Designing a minibinder against a DUF3489 domain-containing protein

The target, a DUF3489 domain-containing protein from Pseudomonadota, or possibly one domain of it: MPDDKIEIENVNKPGRSERVDRAKYQAMRKALLATLPDEAPGLTVPDAKEALLPLLSDELFPQGATAGWWLKAVQLDLEAKGVIKRAPRKPVHLYRLAAS

The starting design, an 86-residue minibinder: QYSKEELLKELDLIEFAIEDDDYDEVFEYDILQELAQIVAQLGLKKLKKAYKIVKKYIKNKKTSKKTIKKAVKNFIKIAKKYLKNN

Structure prediction before any mutation:
Amino acid sequence: MPDDKIEIENVNKPGRSERVDRAKYQAMRKALLATLPDEAPGLTVPDAKEALLPLLSDELFPQGATAGWWLKAVQLDLEAKGVIKRAPRKPVHLYRLAAS
Amino acid sequence: QYSKEELLKELDLIEFAIEDDDYDEVFEYDILQELAQIVAQLGLKKLKKAYKIVKKYIKNKKTSKKTIKKAVKNFIKIAKKYLKNN
Repeated sequence: MPDDKIEIENVNKPGRSERVDRAKYQAMRKALLATLPDEAPGLTVPDAKEALLPLLSDELFPQGATAGWWLKAVQLDLEAKGVIKRAPRKPVHLYRLAAS
Repeated sequence: QYSKEELLKELDLIEFAIEDDDYDEVFEYDILQELAQIVAQLGLKKLKKAYKIVKKYIKNKKTSKKTIKKAVKNFIKIAKKYLKNN
């Protein structure tokens, strides 16, 4: 049977992982990567959330419910994997890194 | 409404997501909104008290992120204990 979970990491907790719903993770990942600029400094997390909400499935995120902590969870995972990065600004800005 | 298993997974995800130094007030209010929904679904007096503490701390701009994280983790502990026993 296909695994309906995916393993994610937290950039702040190296060597620790969590198993989460694959469909929600992948939908948020797709939306976040479609939203973030590919150059620093990028977008703040609230601005990224606002911009990506229309991209989310109502089936997976009804009326944008749960999107806030799913965004944060996917952010932490993608940072741990080197896909996105924080710019050193306050508030924190996010941008995509180029594929190596 | 979420199933018991779904609630346990969402609680784990919230606990995962709060381990960041740089989350913002929007994120804090998103968490608070979800905790309120969990209180409404489970109807536990002790959980409602834990929720009110989190709400008080998030609304007080002087409260440290460390203190807010502890209050959220306490809420999660109470909710998980109930769900695992019922």

The site includes a helical stretch of the target bearing G68, W69, W70, K72, A73 and L76, bordered by strand and loop residues such as K5, N10, N12, K13 and R86. The binder meets it with its first two helices and the loop between them. Every structure and binding outcome described here is computed rather than measured.

Each candidate is made from the best design so far, called the parent, and compared with it. Substitutions always refer to the binder.

Q: How does A17H/D24Y/E34I compare with the starting design?

A: The modelled interface deteriorates sharply. In the parent, A17 in the first helix rests against target K72, loop residue D24 against target P46, and E34 in the second helix against target W69. The candidate cannot be placed reliably on the target, so its contacts are unknown. Histidine may be too bulky for the space alanine occupies, but any of the substitutions could be responsible.

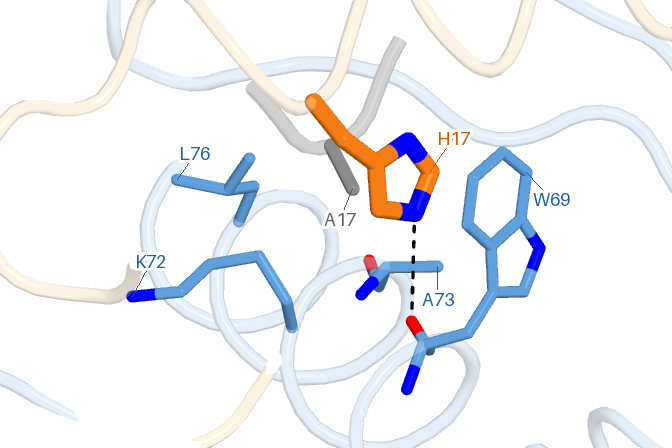
A17H near target W69, K72, A73 and L76, with the old side chain in gray, the new one in orange and target residues in blue. Throughout, dashed lines are the polar contacts of just the one model drawn; the discussion ignores those that don't recur across predictions.

Q: What does V26Q do in the second helix?

A: It is predicted to diminish binding. Valine lies against target P46, a nonpolar match, whereas the longer, polar glutamine only grazes target K49. Binder D30 also loses contact with target G68, and binder I31 with target W69, suggesting a less snugly seated helix. The starting design remains the parent.

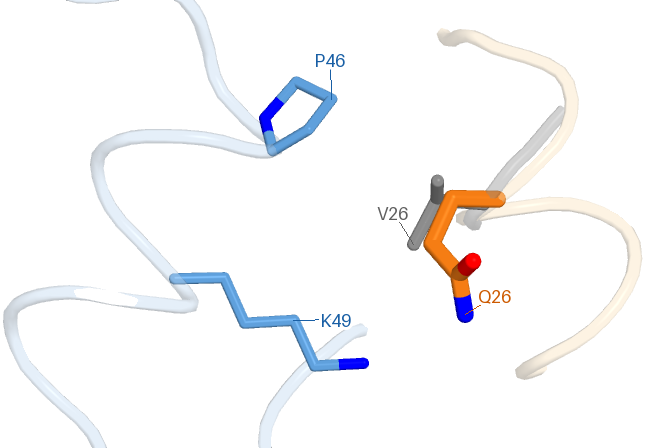
V26Q beside target P46 and K49.

Q: How does K9Q/E15D/V26Q fare?

A: This candidate is predicted to bind more tightly and becomes the parent. In the first helix, K9 scarcely reaches target K5, which shares its positive charge. Neutral Q9 hydrogen-bonds to that lysine and to the backbone of target D21. Binder E15 has no stable partner, while D15 forms a salt bridge with target R16. Binder Q26 again only brushes target K49.

Among other shifts, binder E10 gains a hydrogen bond to target W70, and binder D22 loses its salt bridge with target R86. Since V26Q alone is unfavorable, the gain probably comes from K9Q, E15D or both, although all three substitutions are carried forward.

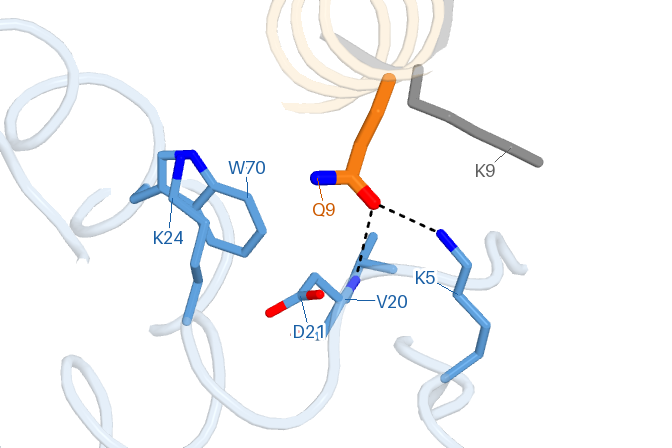
K9Q among target K5, V20, D21, K24 and W70.

Q: What follows from D30M in the second helix?

A: The modelled interface deteriorates. Aspartate forms a salt bridge with target K49 and touches target W69. Methionine lies against target G68 and W69 but cannot pair with the lysine's charge. Farther away, binder E10 loses its salt bridge with target K24 and its hydrogen bond to target W69. The added nonpolar contact apparently fails to repay these polar losses, and D30 stays.

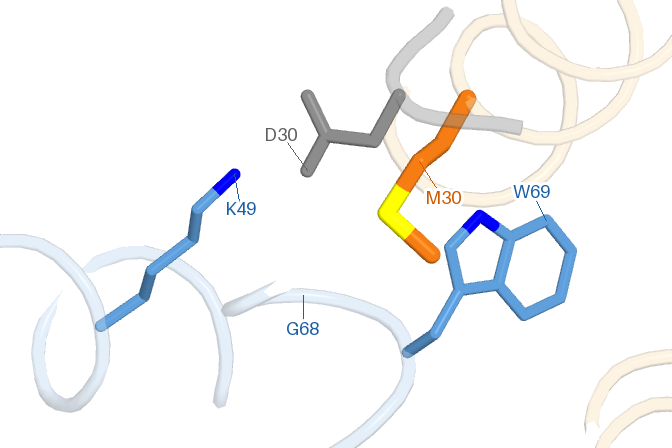
D30M with target K49, G68 and W69.

Q: What is the effect of Q9D/D15E/F16K in the first helix?

A: The candidate is predicted to bind more weakly and is set aside. Binder D9 forms a salt bridge with target K5, but E15 gives up the one with target R16. Binder F16 spans target I8, E9, N10, E18, A73 and L76, whereas lysine keeps only target E18, pairing with its charge. Losing so broad an aromatic contact is a plausible cost, though the substitutions cannot be separated here.

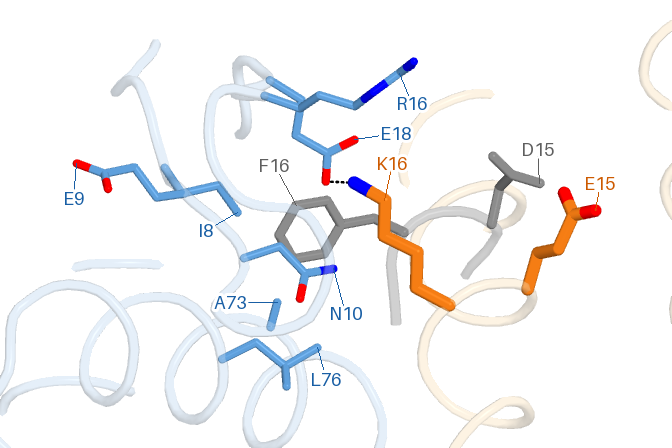
F16K and D15E with target I8, E9, N10, R16, E18, A73 and L76.

Q: What happens with E19D in the loop?

A: The substitution is predicted to boost binding and is carried forward. Glutamate forms salt bridges with target K13 and R16 and a backbone hydrogen bond with target N12. The shorter aspartate gives up the bridges, keeps that bond and its contact with target K13, and adds a backbone hydrogen bond with target N10. Close fit of the loop may matter more than these charge pairs, but the contacts do not fully explain the gain.

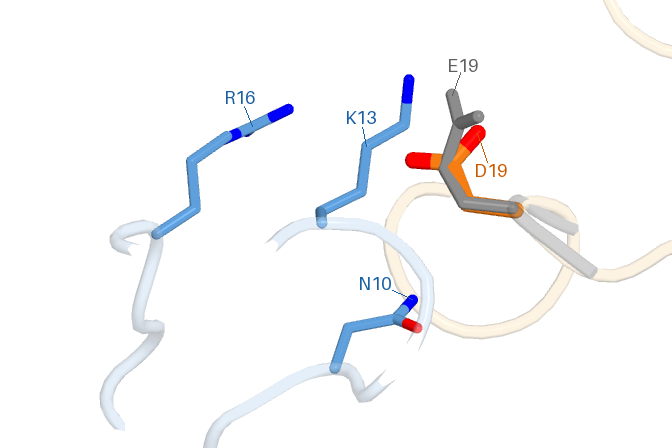
E19D beside target N10, K13 and R16.

Q: How does Q9T/L13F/F27Q compare with this parent?

A: It is predicted to bind much more weakly. Threonine at binder position 9 loses glutamine's hydrogen bonds and merely skims target K5 and R19. Binder F13 meets the same target residues as leucine: V20, W69, W70 and A73. In the second helix, F27 covers target G68, W69 and K72, while Q27 retains only the glycine contact. Binder E10 also loses its polar links to target K24, W69 and W70. The damage seems to surround the tryptophans, but no single substitution can be blamed.

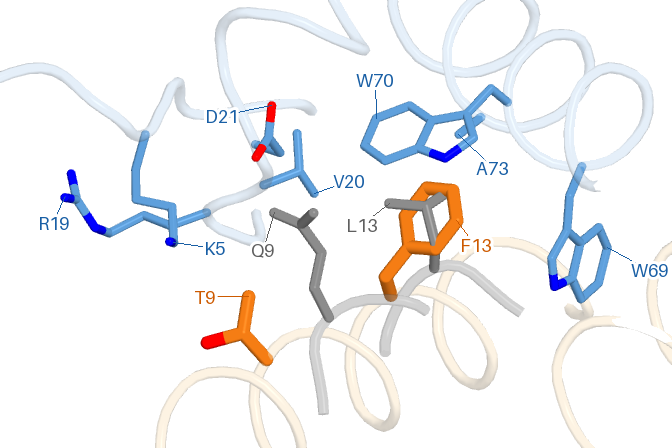
L13F and Q9T with target K5, R19, V20, D21, W69, W70 and A73.

Q: What does I31V do in the second helix?

A: The modelled interface deteriorates. Isoleucine sits against target W69, while valine, one carbon smaller, hardly reaches it. Binder D22 also loses its salt bridge with target K72 and its hydrogen bond to the backbone of target V92. Nonpolar reach toward the tryptophan appears useful here, and I31 is retained.

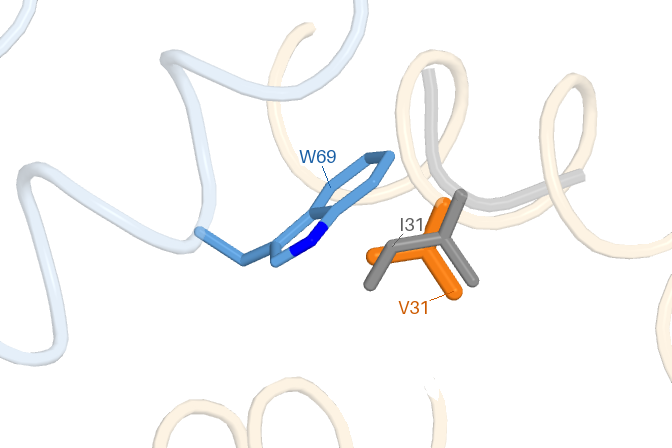
I31V next to target W69.

Q: What comes of E10A/D19P/F27I?

A: Together they are predicted to diminish binding greatly. Binder E10 forms a salt bridge with target K24, touches target T66 and hydrogen-bonds to target W69 and W70; alanine does none of this. Proline, which restricts the backbone and lacks an amide hydrogen, loses binder D19's contacts with target N10, N12 and K13. Binder I27 keeps target W69 but loses target G68 and K72. The whole binder shifts, and its F16 leaves target A73 and L76. Each substitution could contribute, and none is kept.

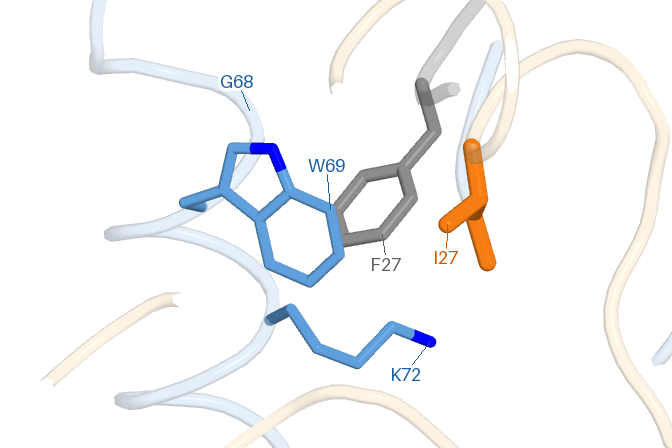
F27I with target G68, W69 and K72.

Q: How does E34F in the second helix fare?

A: The modelled interface improves, making this candidate the parent. Both side chains contact target W69, so the likely difference is the quality of that contact. An aromatic ring offers the tryptophan a broad nonpolar surface without bringing a charge against it. The gain comes even though binder D19 loses its backbone hydrogen bond with target N10.

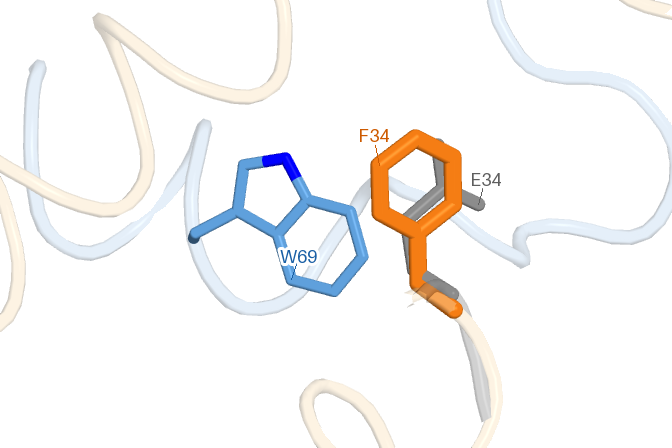
E34F beside target W69.

Q: What is the result of D12E/I14L/D20S?

A: The candidate is predicted to bind far more weakly. Binder position 12 has no lasting contact with either side chain, and position 14 touches target W69 with both. The clearest change is in the loop, where binder D20 hydrogen-bonds to target N12 and forms salt bridges with target K72 and R86. Serine stays against target K72 and L76 but loses those polar links. Binder D21 picks up target R86, while binder D22 lets go of target V92. Removing the charge at position 20 is a likely cause, though it is not tested alone.

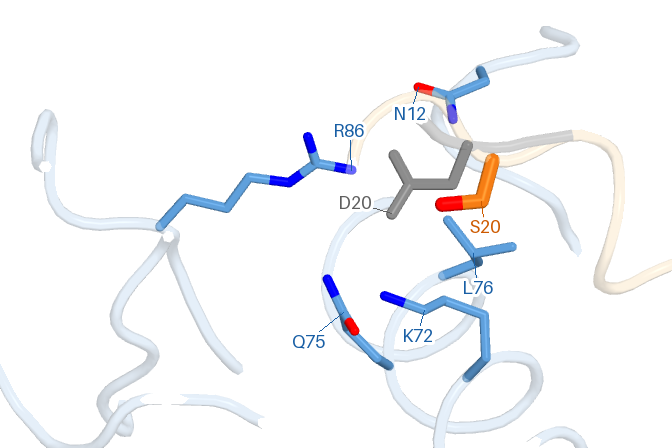
D20S among target N12, K72, Q75, L76 and R86.

Q: What about D20E?

A: This is predicted to diminish binding. Glutamate preserves the charge, the hydrogen bond to target N12 and the contacts with target K72 and L76, yet the salt bridges with target K72 and R86 disappear. Binder L13 and F16 lose some contacts too. The site seems to need the carboxylate at aspartate's shorter reach, and D20 stays.

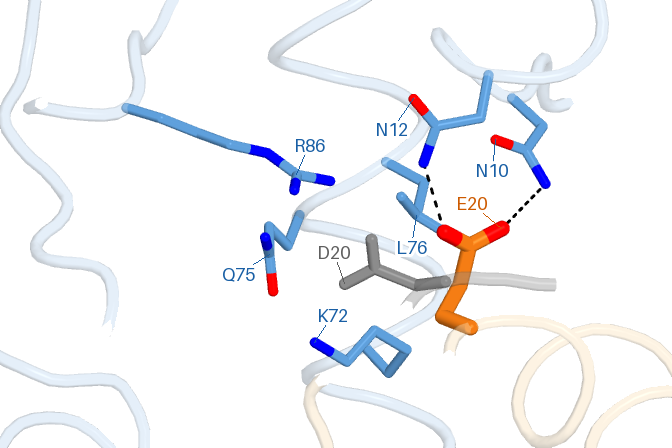
D20E with target N10, N12, K72, Q75, L76 and R86.

Q: How does F34N compare with the parent?

A: The modelled interface deteriorates markedly. Asparagine still touches target W69, but it is small and polar and probably covers the ring poorly. Binder Q9 also loses contact with target W70, binder L13 leaves target V20, and binder D22 loses its salt bridge with target K72. Phenylalanine thus outperforms both glutamate and asparagine, although all meet the same target residue.

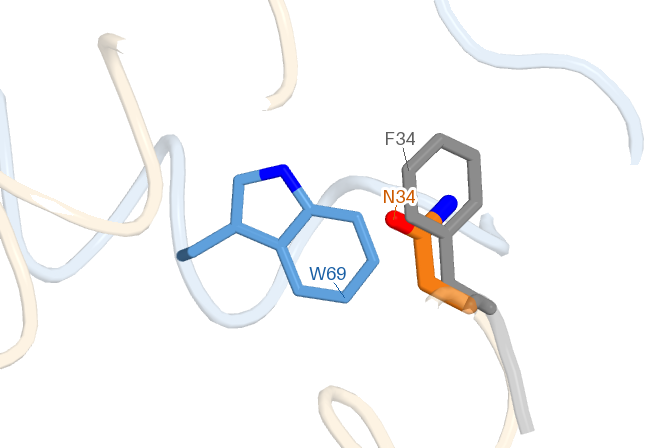
F34N next to target W69.

Q: What does Q9E/F16Y/F34E do?

A: It is predicted to diminish binding substantially. Binder E9 gains a salt bridge with target K5 but brings a negative charge close to target D21. Binder Y16 keeps target I8, E9, N10 and E18 while losing target A73 and L76, perhaps because its hydroxyl suits that nonpolar patch poorly. Binder E34 still touches target W69 but reverses an earlier gain. That reversal probably contributes, while the share of the other substitutions is unknown.

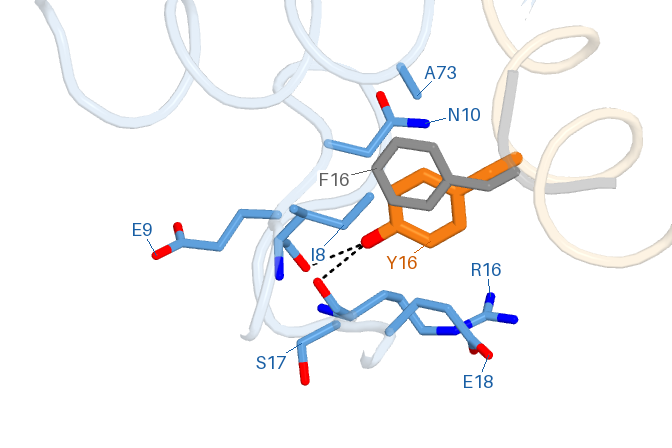
F16Y among target I8, E9, N10, R16, S17, E18 and A73.

Q: What happens with I31R?

A: The candidate is predicted to bind more weakly. Arginine touches target W69 as isoleucine does, and binder F27 gains contacts with target V45 and K49. However, backbone hydrogen bonds linking binder F16, D19 and D22 to target N10, N12 and K72, respectively, are lost. Taken with I31V, this suggests that position 31 benefits from nonpolar character as well as reach.

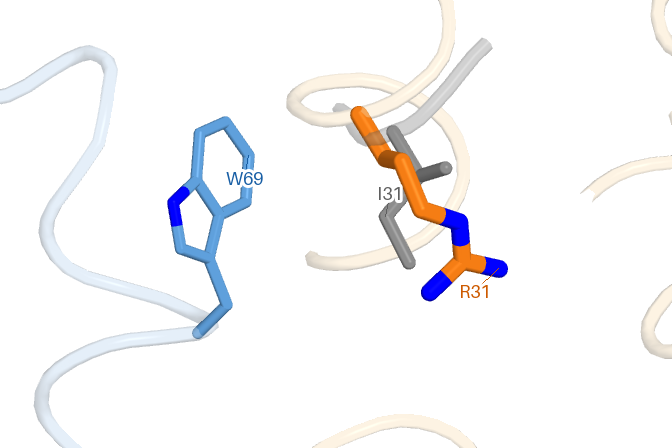
I31R beside target W69.

Q: What is the effect of Q9R?

A: Predicted binding is essentially unchanged, and the parent is kept. Arginine gives up glutamine's hydrogen bonds to target K5 and D21 but still lies against target D21 and W70. It also reaches target K24, despite their like charges. The extra contact may offset the losses, so glutamine's hydrogen bonds do not appear indispensable.

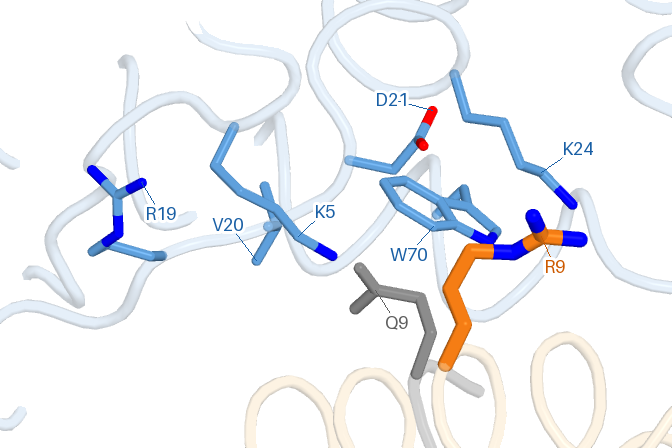
Q9R with target K5, R19, V20, D21, K24 and W70.

The best design overall carries K9Q/E15D/E19D/V26Q/E34F. It has a confidently modelled interface and is predicted to bind much more tightly than the starting design.

Its sequence: QYSKEELLQELDLIDFAIDDDDYDEQFEYDILQFLAQIVAQLGLKKLKKAYKIVKKYIKNKKTSKKTIKKAVKNFIKIAKKYLKNN

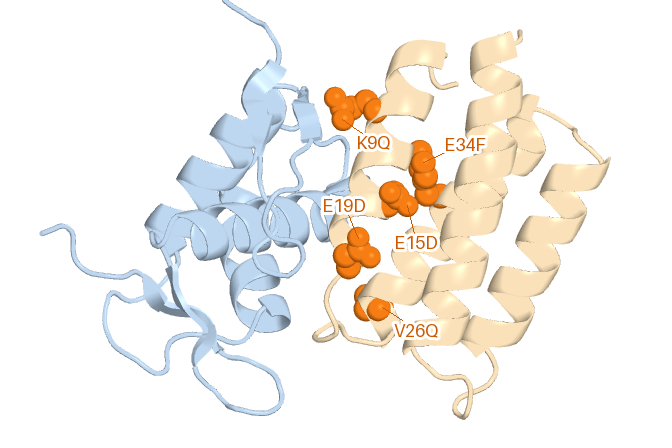
The final complex, with the target in pale blue, the binder in pale orange and side chains that differ from the start as orange spheres.

The predictions favor a binder that surrounds target W69 with nonpolar side chains, supplied here by L13, I14, A17, F27, I31 and F34. Single substitutions support phenylalanine at binder position 34 and isoleucine at 31. The broad contact of binder F16, extending to target A73 and L76, also looks valuable, though the evidence for it and for the other nonpolar positions comes from combined substitutions.

Around this core, the predictions favor well-placed acidic residues on the binder: D20 between target K72 and R86, D30 facing target K49 and, less directly tested, E10 by target K24, W69 and W70. In the binder's loop, aspartate is also preferred to glutamate at 19, and D22 contacts target K72 and V92. Binder position 9 accepts glutamine or arginine, while D15 and Q26 are carried along without steady contacts in the final model. The predictions argue against shrinking or charging position 31, making 34 polar, lengthening D20 or trading the charge of D30 for methionine, and more tentatively against replacing the phenylalanines at 16 and 27.